# Shaping a minibinder against MacB

The starting design is a 69-residue minibinder that lays its third helix across the target and threads its final strand between the target's own strands. That target is a portion of the macrolide export ATP-binding/permease protein MacB, from the Terrabacteria group. Every structure and binding outcome here comes from computational prediction, not measurement.

Target: MLNILGGMDSNTHGKVIVDGTDISDYNERQRTTFRRKEIGFVFQFYNLIENLTAQENVEMASQLVDNPLDATEALRQVSLDKRKDNFPAQMSGGEQQRVSIARAMAKNPGLLLADEPTGALDYHTGKQVLQVFQDYVRETGKNAIIVTHNGMIKPMADHVIEIFDGKVKSDTRNPNPTPIEDLEW

Starting design: QDDDDNLSIDELAKAFQEISKLMESGEWEKLSKKERKKLIKRYFRYLEKISEYNIKKKAEKKIYIIFSQ

Structure prediction before any mutation:
Amino acid sequence: MLNILGGMDSNTHGKVIVDGTDISDYNERQRTTFRRKEIGFVFQFYNLIENLTAQENVEMASQLVDNPLDATEALRQVSLDKRKDNFPAQMSGGEQQRVSIARAMAKNPGLLLADEPTGALDYHTGKQVLQVFQDYVRETGKNAIIVTHNGMIKPMADHVIEIFDGKVKSDTRNPNPTPIEDLEW
Amino acid sequence: QDDDDNLSIDELAKAFQEISKLMESGEWEKLSKKERKKLIKRYFRYLEKISEYNIKKKAEKKIYIIFSQ
């Protein structure tokens, strides 16, 4: 299995390289430090704190690192700066997920790692969330990885790795990814 | 100070729930910066562990969608 999930899984074979850094031989402490500093996590069910505003939720992650991205700017990058003072209950699932992405981005990480980020979203809203990941990569030159069972989004990726029963079933690169507006889902 | 790696999932879940309670009671603002950071680290560590567990459960079939330059 490819072990690039923020150093959470032990590497048993091969090399694991994240954002140009080989972490294959990191011990548990090194993996923990790397995860805290370099990985921005995006969760399927957002996990925003309900009595904090969007901006306050983003600022929680900022406190983990020395050089965070400004929370209002992170929200602007996901088109939610006008909603910064809203609480999660006032926001749609798609808006909450974009706050969650801004929260991850506020750590100024080398990698965004997302666990089923559209799994709770309808088709149209899911496309908006996927666009944020693609824009992030295009604008910053950093990397984003989505772990999902939804094969319908494969055409938009630059690189697709399929794991089946713990084994790599395919490893496909897309030199010409499908624009998100053209995805059928 | 990073004994958070040795905390059980139940201990992390308590920190996850405690932040909301402290904010509601007004006690969050009375904590030192160091104390708040400790709770925030546990909050995110809990979420990461839950995500790791869920990804493991999906081990039968997973697709990695990679965006890169």

On the binder's helix, Ile40, Tyr43 and Phe44 gather around target Met60. Its strand, residues 62–68, forms backbone hydrogen bonds along both edges. Each mutant is built on and compared with the template, the best design so far.

## Ser20→Asn + Ile66→Tyr

Q: What do an amide in the first helix and a ring on the strand do?

A: The pair is predicted to be neutral. Tyr66 keeps isoleucine's contacts with target Ile145, His159 and Ile161, and Asn20 finds no lasting partner.

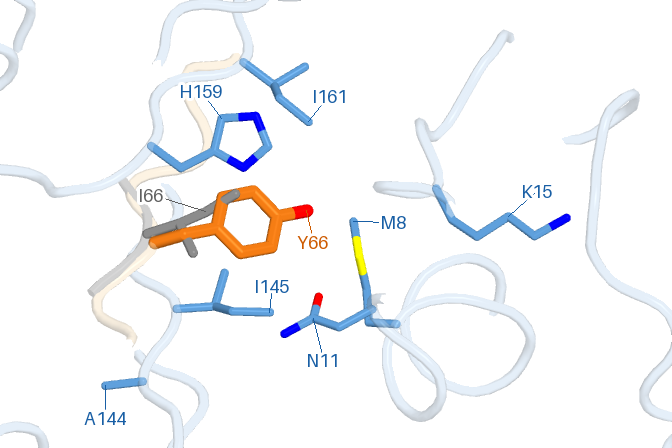
Ile66→Tyr, with the old side chain gray, the new orange, and target residues including Ile145, His159 and Ile161 blue. In every panel, a dashed line is a polar contact in that particular model; the text goes by what most predictions agree on, which may be fewer bonds.

## Asp5→Glu + Ile63→Ala + Ser68→Leu

Q: Suppose a loop acid lengthens while hydrophobic bulk moves to the strand's end?

A: This mutant is predicted to bind better and becomes the template. Leu68 settles among target Phe133, Val137, Ala144 and Met156, the hydrophobic pocket previously held by binder Phe67. The strand slips one residue in register: Ala63 now pairs with target Ile163, and Tyr64 with target Thr148. Glu5 also gains a salt bridge to target Arg35, so no single swap earns the credit.

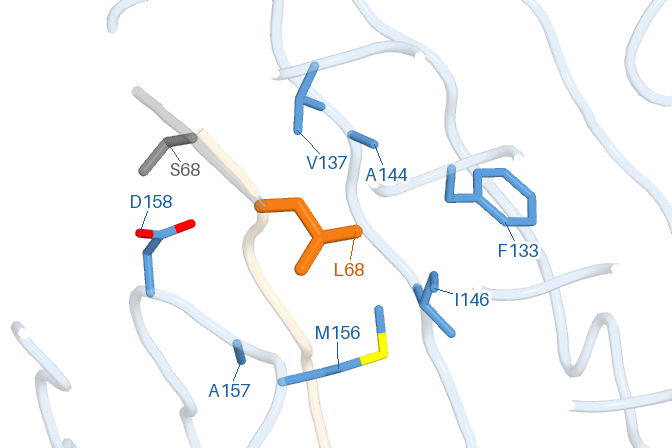
Ser68→Leu beside target Phe133, Val137 and Met156.

## Ala59→Ser + Tyr64→Leu + Leu68→Ser

Q: How do two serines and a mid-strand leucine fare?

A: The predicted effect is negative. Ser68 gives up the pocket, Ser59 loses the backbone bond to target Gly166, and Leu64 moves over to target Val147 and Ile163 as the strand returns to its earlier register.

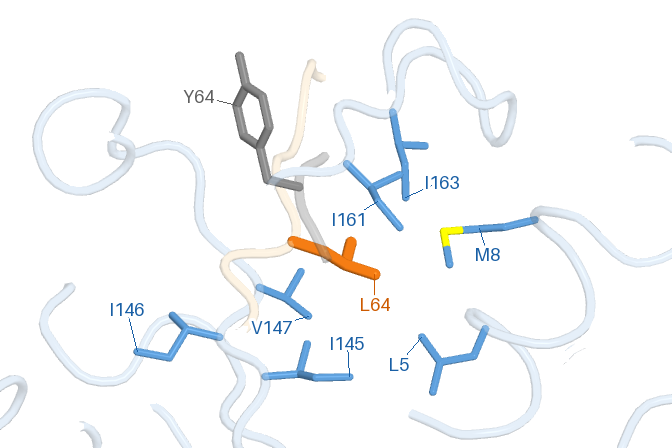
Tyr64→Leu near target Val147 and Ile163, with the old binder laid onto the new pose.

## Ile55→Arg + Leu68→Glu

Q: What if charges replace hydrophobic residues in helix and strand?

A: The swaps are predicted to be strongly deleterious. The pose shifts, and salt bridges link Arg55 to target Asp115 and Glu68 to target Arg173. These probably cannot repay the hydrophobic contacts that both positions surrender.

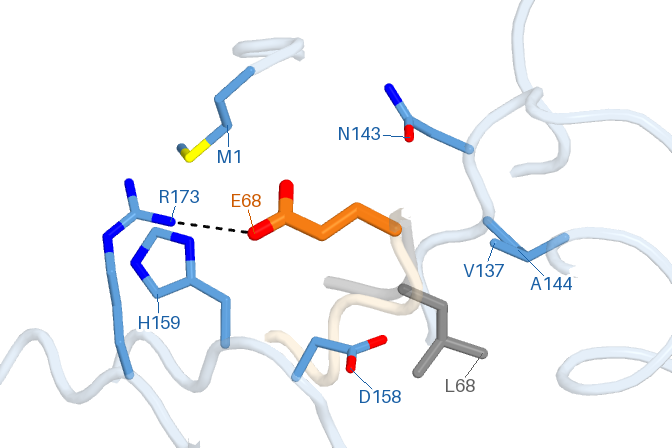
Leu68→Glu with target Val137, Asp158 and Arg173.

## Lys62→Pro + Tyr64→Phe + Leu68→Ser

Q: What follows when all three swaps fall on the strand?

A: They are predicted to diminish binding sharply. Pro62 still touches target Phe164, and Phe64 keeps most of tyrosine's contacts. Ser68 retains the backbone bond to target Ala144 but loses the pocket packing, a plausible cause, though proline may also strain the strand.

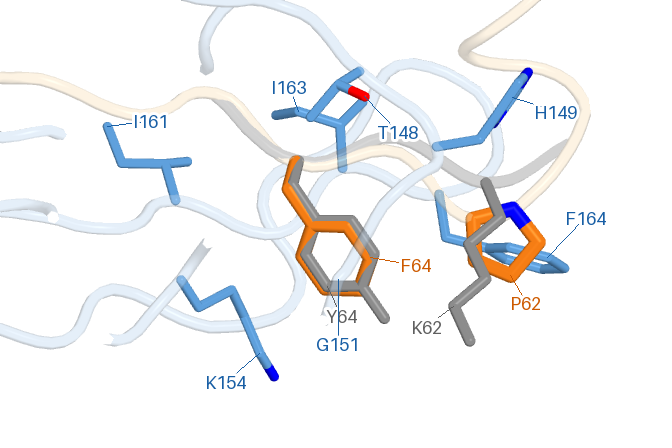
Tyr64→Phe + Lys62→Pro near target His149, Lys154 and Phe164.

## Ala63→Leu + Leu68→Ser

Q: Does it matter which end of the strand carries leucine?

A: The mutant is predicted to bind worse. Leu63 pairs with target Thr148 and Ser68 with target Asp158, as in the starting register. New packing at 63 apparently does not compensate for abandoning the template's arrangement.

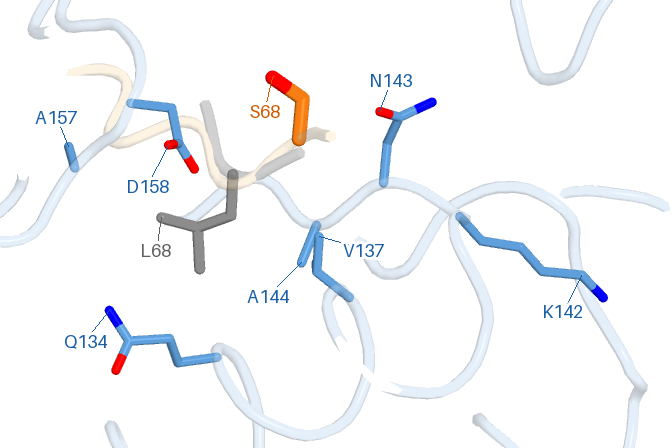
Leu68→Ser beside target Val137, Ala144 and Asp158.

## Glu48→Met + Leu68→Phe

Q: How about methionine on the helix and a ring ending the strand?

A: Together they are predicted to be very harmful. Phe68 occupies leucine's pocket, while Met48 keeps target Phe41 and adds Arg35. Crowding or the lost charge could matter, but the contacts do not explain so large a drop.

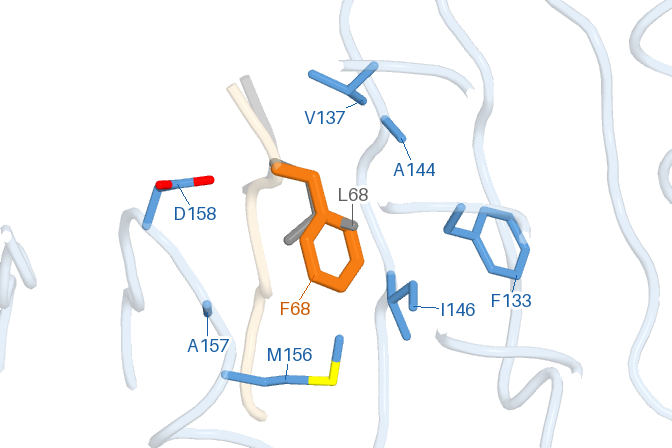
Leu68→Phe among target Phe133, Val137, Ile146 and Met156.

## Gln1→Leu + Glu52→Gln + Ile66→Arg

Q: What if the binder grows more positive and starts with leucine?

A: The predicted effect is strongly negative. Arg66 brings charge beside target Ile153 and Ala157 and loses packing against Ile146 and Val160. Gln52 forfeits the salt bridge to target Arg35. Either could be costly, while Leu1 stays off the interface.

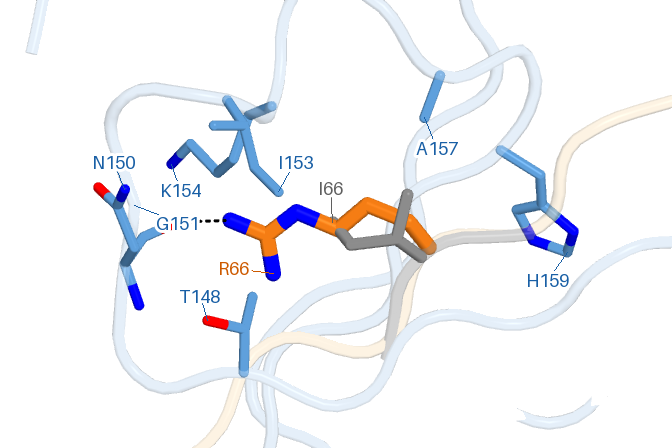
Ile66→Arg with target Asn150, Ile153 and Ala157.

## Leu47→Ile + Ala63→Phe + Tyr64→Asn

Q: Suppose a strand ring moves back one place and a helix leucine becomes its isomer?

A: The combination is predicted to be deleterious. Phe63 gains packing against target Val147 and Ile163, but Asn64 rests only against target Lys154, and Ile47 loses target Phe43. The losses seem to outweigh the gain.

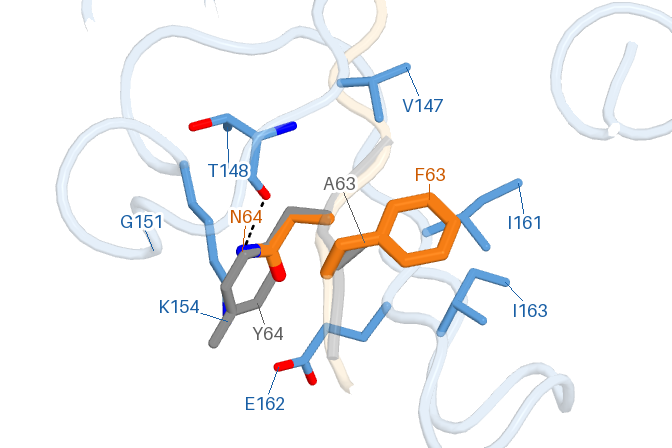
Tyr64→Asn + Ala63→Phe near target Val147, Lys154 and Ile163.

## Ser51→Gln + Lys61→Phe + Lys62→Leu

Q: What comes of a longer polar helix residue and a greasier helix–strand junction?

A: These swaps are predicted to be harmless, leaving the template unchanged. Gln51 hydrogen-bonds to the backbone of target Val42, Phe61 keeps its backbone bond to target Asp165, and Leu62 adds target Glu162. Extra contacts need not improve a design.

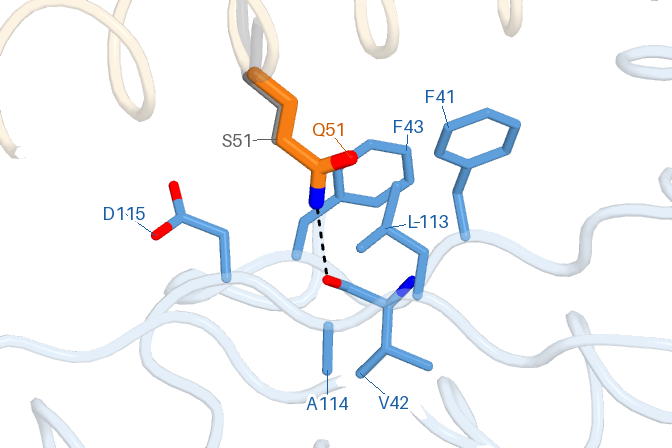
Ser51→Gln beside target Val42, Phe43 and Asp115.

## Lys56→Ala + Tyr64→Phe

Q: Do a helix lysine and a strand hydroxyl matter?

A: Removing both is predicted to be neutral. Position 56 has no stable target partner, and Phe64 preserves the contacts with target His149, Lys154 and Glu162. The hydroxyl looks dispensable.

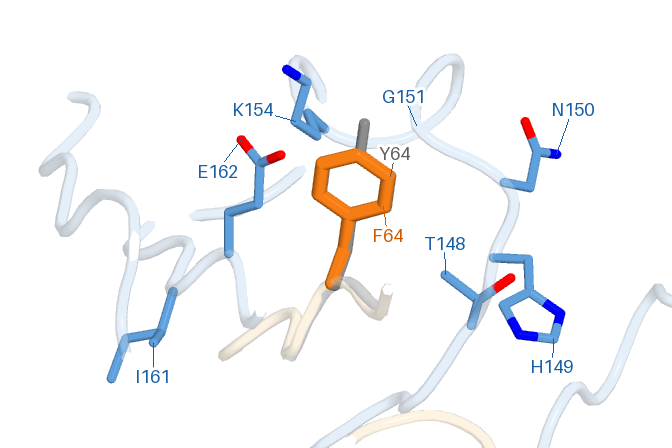
Tyr64→Phe with target His149, Lys154 and Glu162.

## Lys62→Glu + Gln69→His

Q: What about reversing a strand charge and ending the chain with histidine?

A: The mutant is predicted to bind about as well. Glu62 lies against target Phe164 as lysine does, suggesting that charge matters little there. His69 keeps the backbone bond to target Asp158.

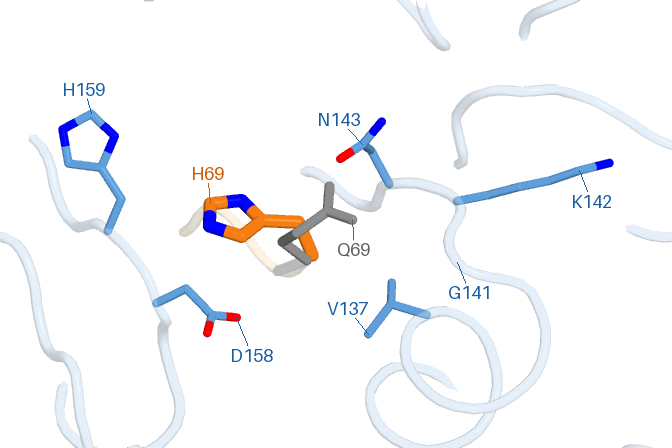
Gln69→His near target Asp158 and His159.

## Lys61→Asn + Ala63→Trp

Q: How does the junction respond to asparagine and a nearby tryptophan?

A: This design is predicted to bind far worse. Trp63 reaches target Glu116, Val147, Thr148 and His149, but Asn61 loses the backbone bond to target Asp165. The bulky indole may displace the junction, though neither swap is tested alone.

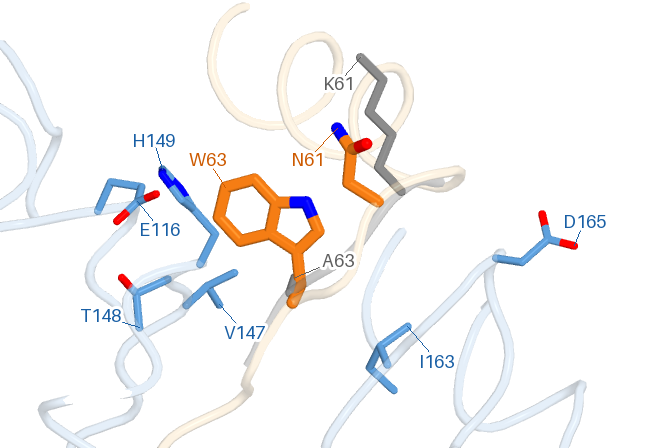
Ala63→Trp + Lys61→Asn with target Glu116, His149 and Asp165.

## Phe16→Leu + Ala59→Glu

Q: What if the first helix loses a ring and the third gains an acid?

A: The pair is predicted to boost binding, and this mutant becomes the template. Glu59 keeps the backbone bond to target Gly166 and adds packing against Ile163. Leu16 makes no persistent target contact, yet in its helix Met23 now meets target Met60, and Glu24 meets target Ile49 and Glu50. That helix may settle differently, but the swaps' contributions cannot be separated.

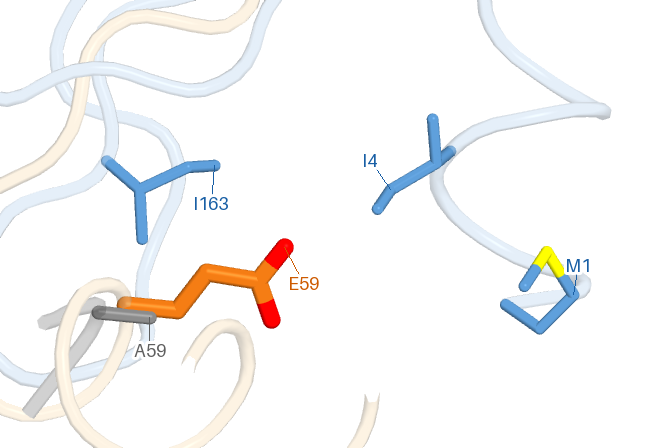
Ala59→Glu beside target Met1, Ile4 and Ile163.

## Tyr43→Trp + Tyr53→Lys + Tyr64→Asp

Q: What happens when three tyrosines are replaced across helix and strand?

A: The change is predicted to be harmful. Trp43 loses the hydrogen bond to the backbone of target Asn47. Asp64 trades broad ring packing for a salt bridge to target Lys154, close to the like charge of target Glu162. Position 53 remains outside the interface.

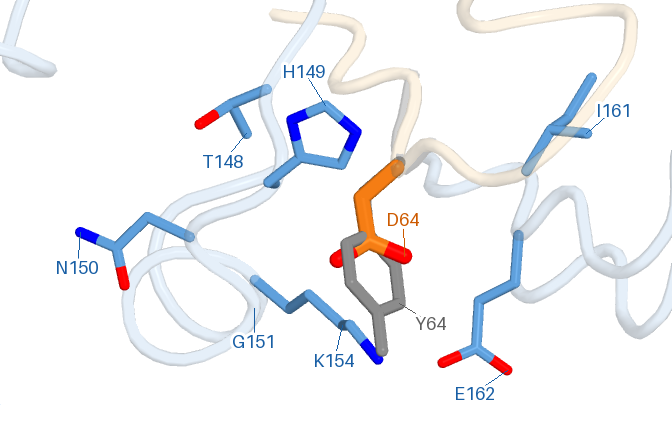
Tyr64→Asp near target His149, Lys154 and Glu162.

## Lys62→Gly + Tyr64→Asp

Q: And the same aspartate with glycine opening the strand?

A: The predicted effect is neutral. Asp64 again bridges to target Lys154, while Gly62 only grazes target Phe164. Unless glycine compensates, the ring at 64 is not essential, and the preceding loss more likely involves Trp43 or Lys53.

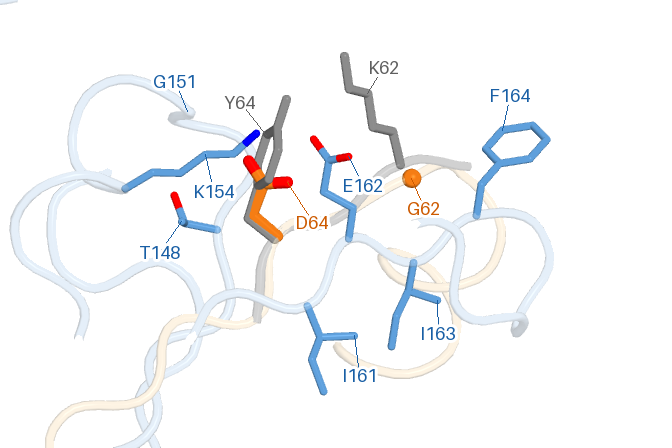
Tyr64→Asp + Lys62→Gly with target Lys154, Glu162 and Phe164.

## Glu59→Gln + Ile66→Phe

Q: Suppose the helix sheds a charge and the strand gains a ring?

A: Both together are predicted to be harmless, and the template stays. Gln59 still lies against target Ile163, hinting that reach matters more than charge. Phe66 keeps isoleucine's largely hydrophobic partners and adds target Thr148.

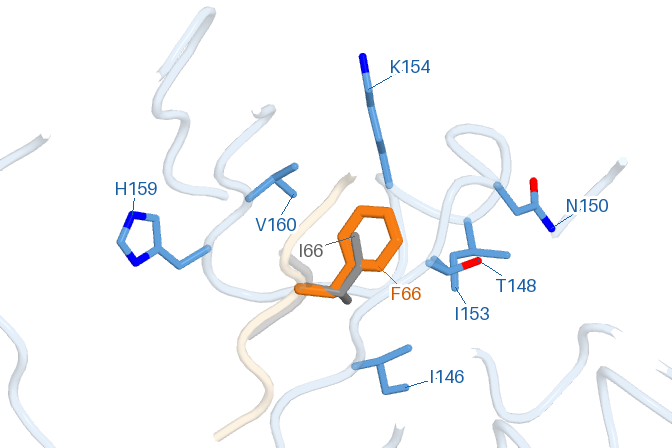
Ile66→Phe among target Ile146, Ile153 and Val160.

## Ser20→Phe + Leu47→Phe

Q: What do phenylalanines in the first and third helices do?

A: They are predicted to diminish binding greatly. Phe47 keeps target Phe43 and Asn47. Phe20 also reaches target Asn47, along with Ile49, which binder Glu24 releases. Two rings may crowd this patch, although the contacts leave the cause uncertain.

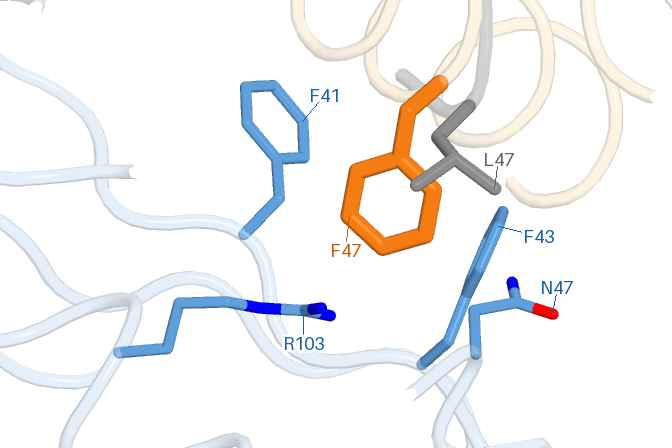
Leu47→Phe beside target Phe43 and Asn47.

## Asp5→Glu + Phe16→Leu + Ala59→Glu + Ile63→Ala + Ser68→Leu

The best design carries these five swaps. It is predicted to bind far better than the starting design, with a confidently modelled interface.

Final design: QDDDENLSIDELAKALQEISKLMESGEWEKLSKKERKKLIKRYFRYLEKISEYNIKKKEEKKAYIIFLQ

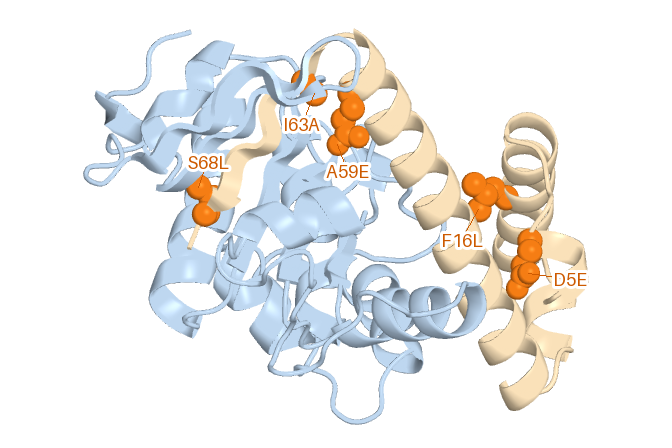
The final complex, with the target pale blue, the binder pale orange and the changed side chains as orange spheres.

## What MacB wants from a binder

The predictions favor a strand bonded along both edges, in the register that puts Leu68 against target Phe133, Val137 and Met156. They favor hydrophobic neighbors too: Ile65, Phe67, and isoleucine or phenylalanine at 66. Small alanine suits binder position 63, whereas 62 and 64 tolerate variety.

On the third helix, the favored design places Tyr43 and Phe44 against target Met60, Leu47 against target Phe43, and Ile55 against target Val147. Binder Glu48, Glu52 and Lys58 meet opposite charges on target Lys107, Arg35 and Asp115, while glutamate or glutamine at 59 reaches target Ile163.

The predictions disfavor replacing Leu68, especially with a polar residue, adding bulk at 63, placing arginine at 55 or 66, and pairing rings at 20 and 47. Each of these cautions is inferred from swaps made in combination.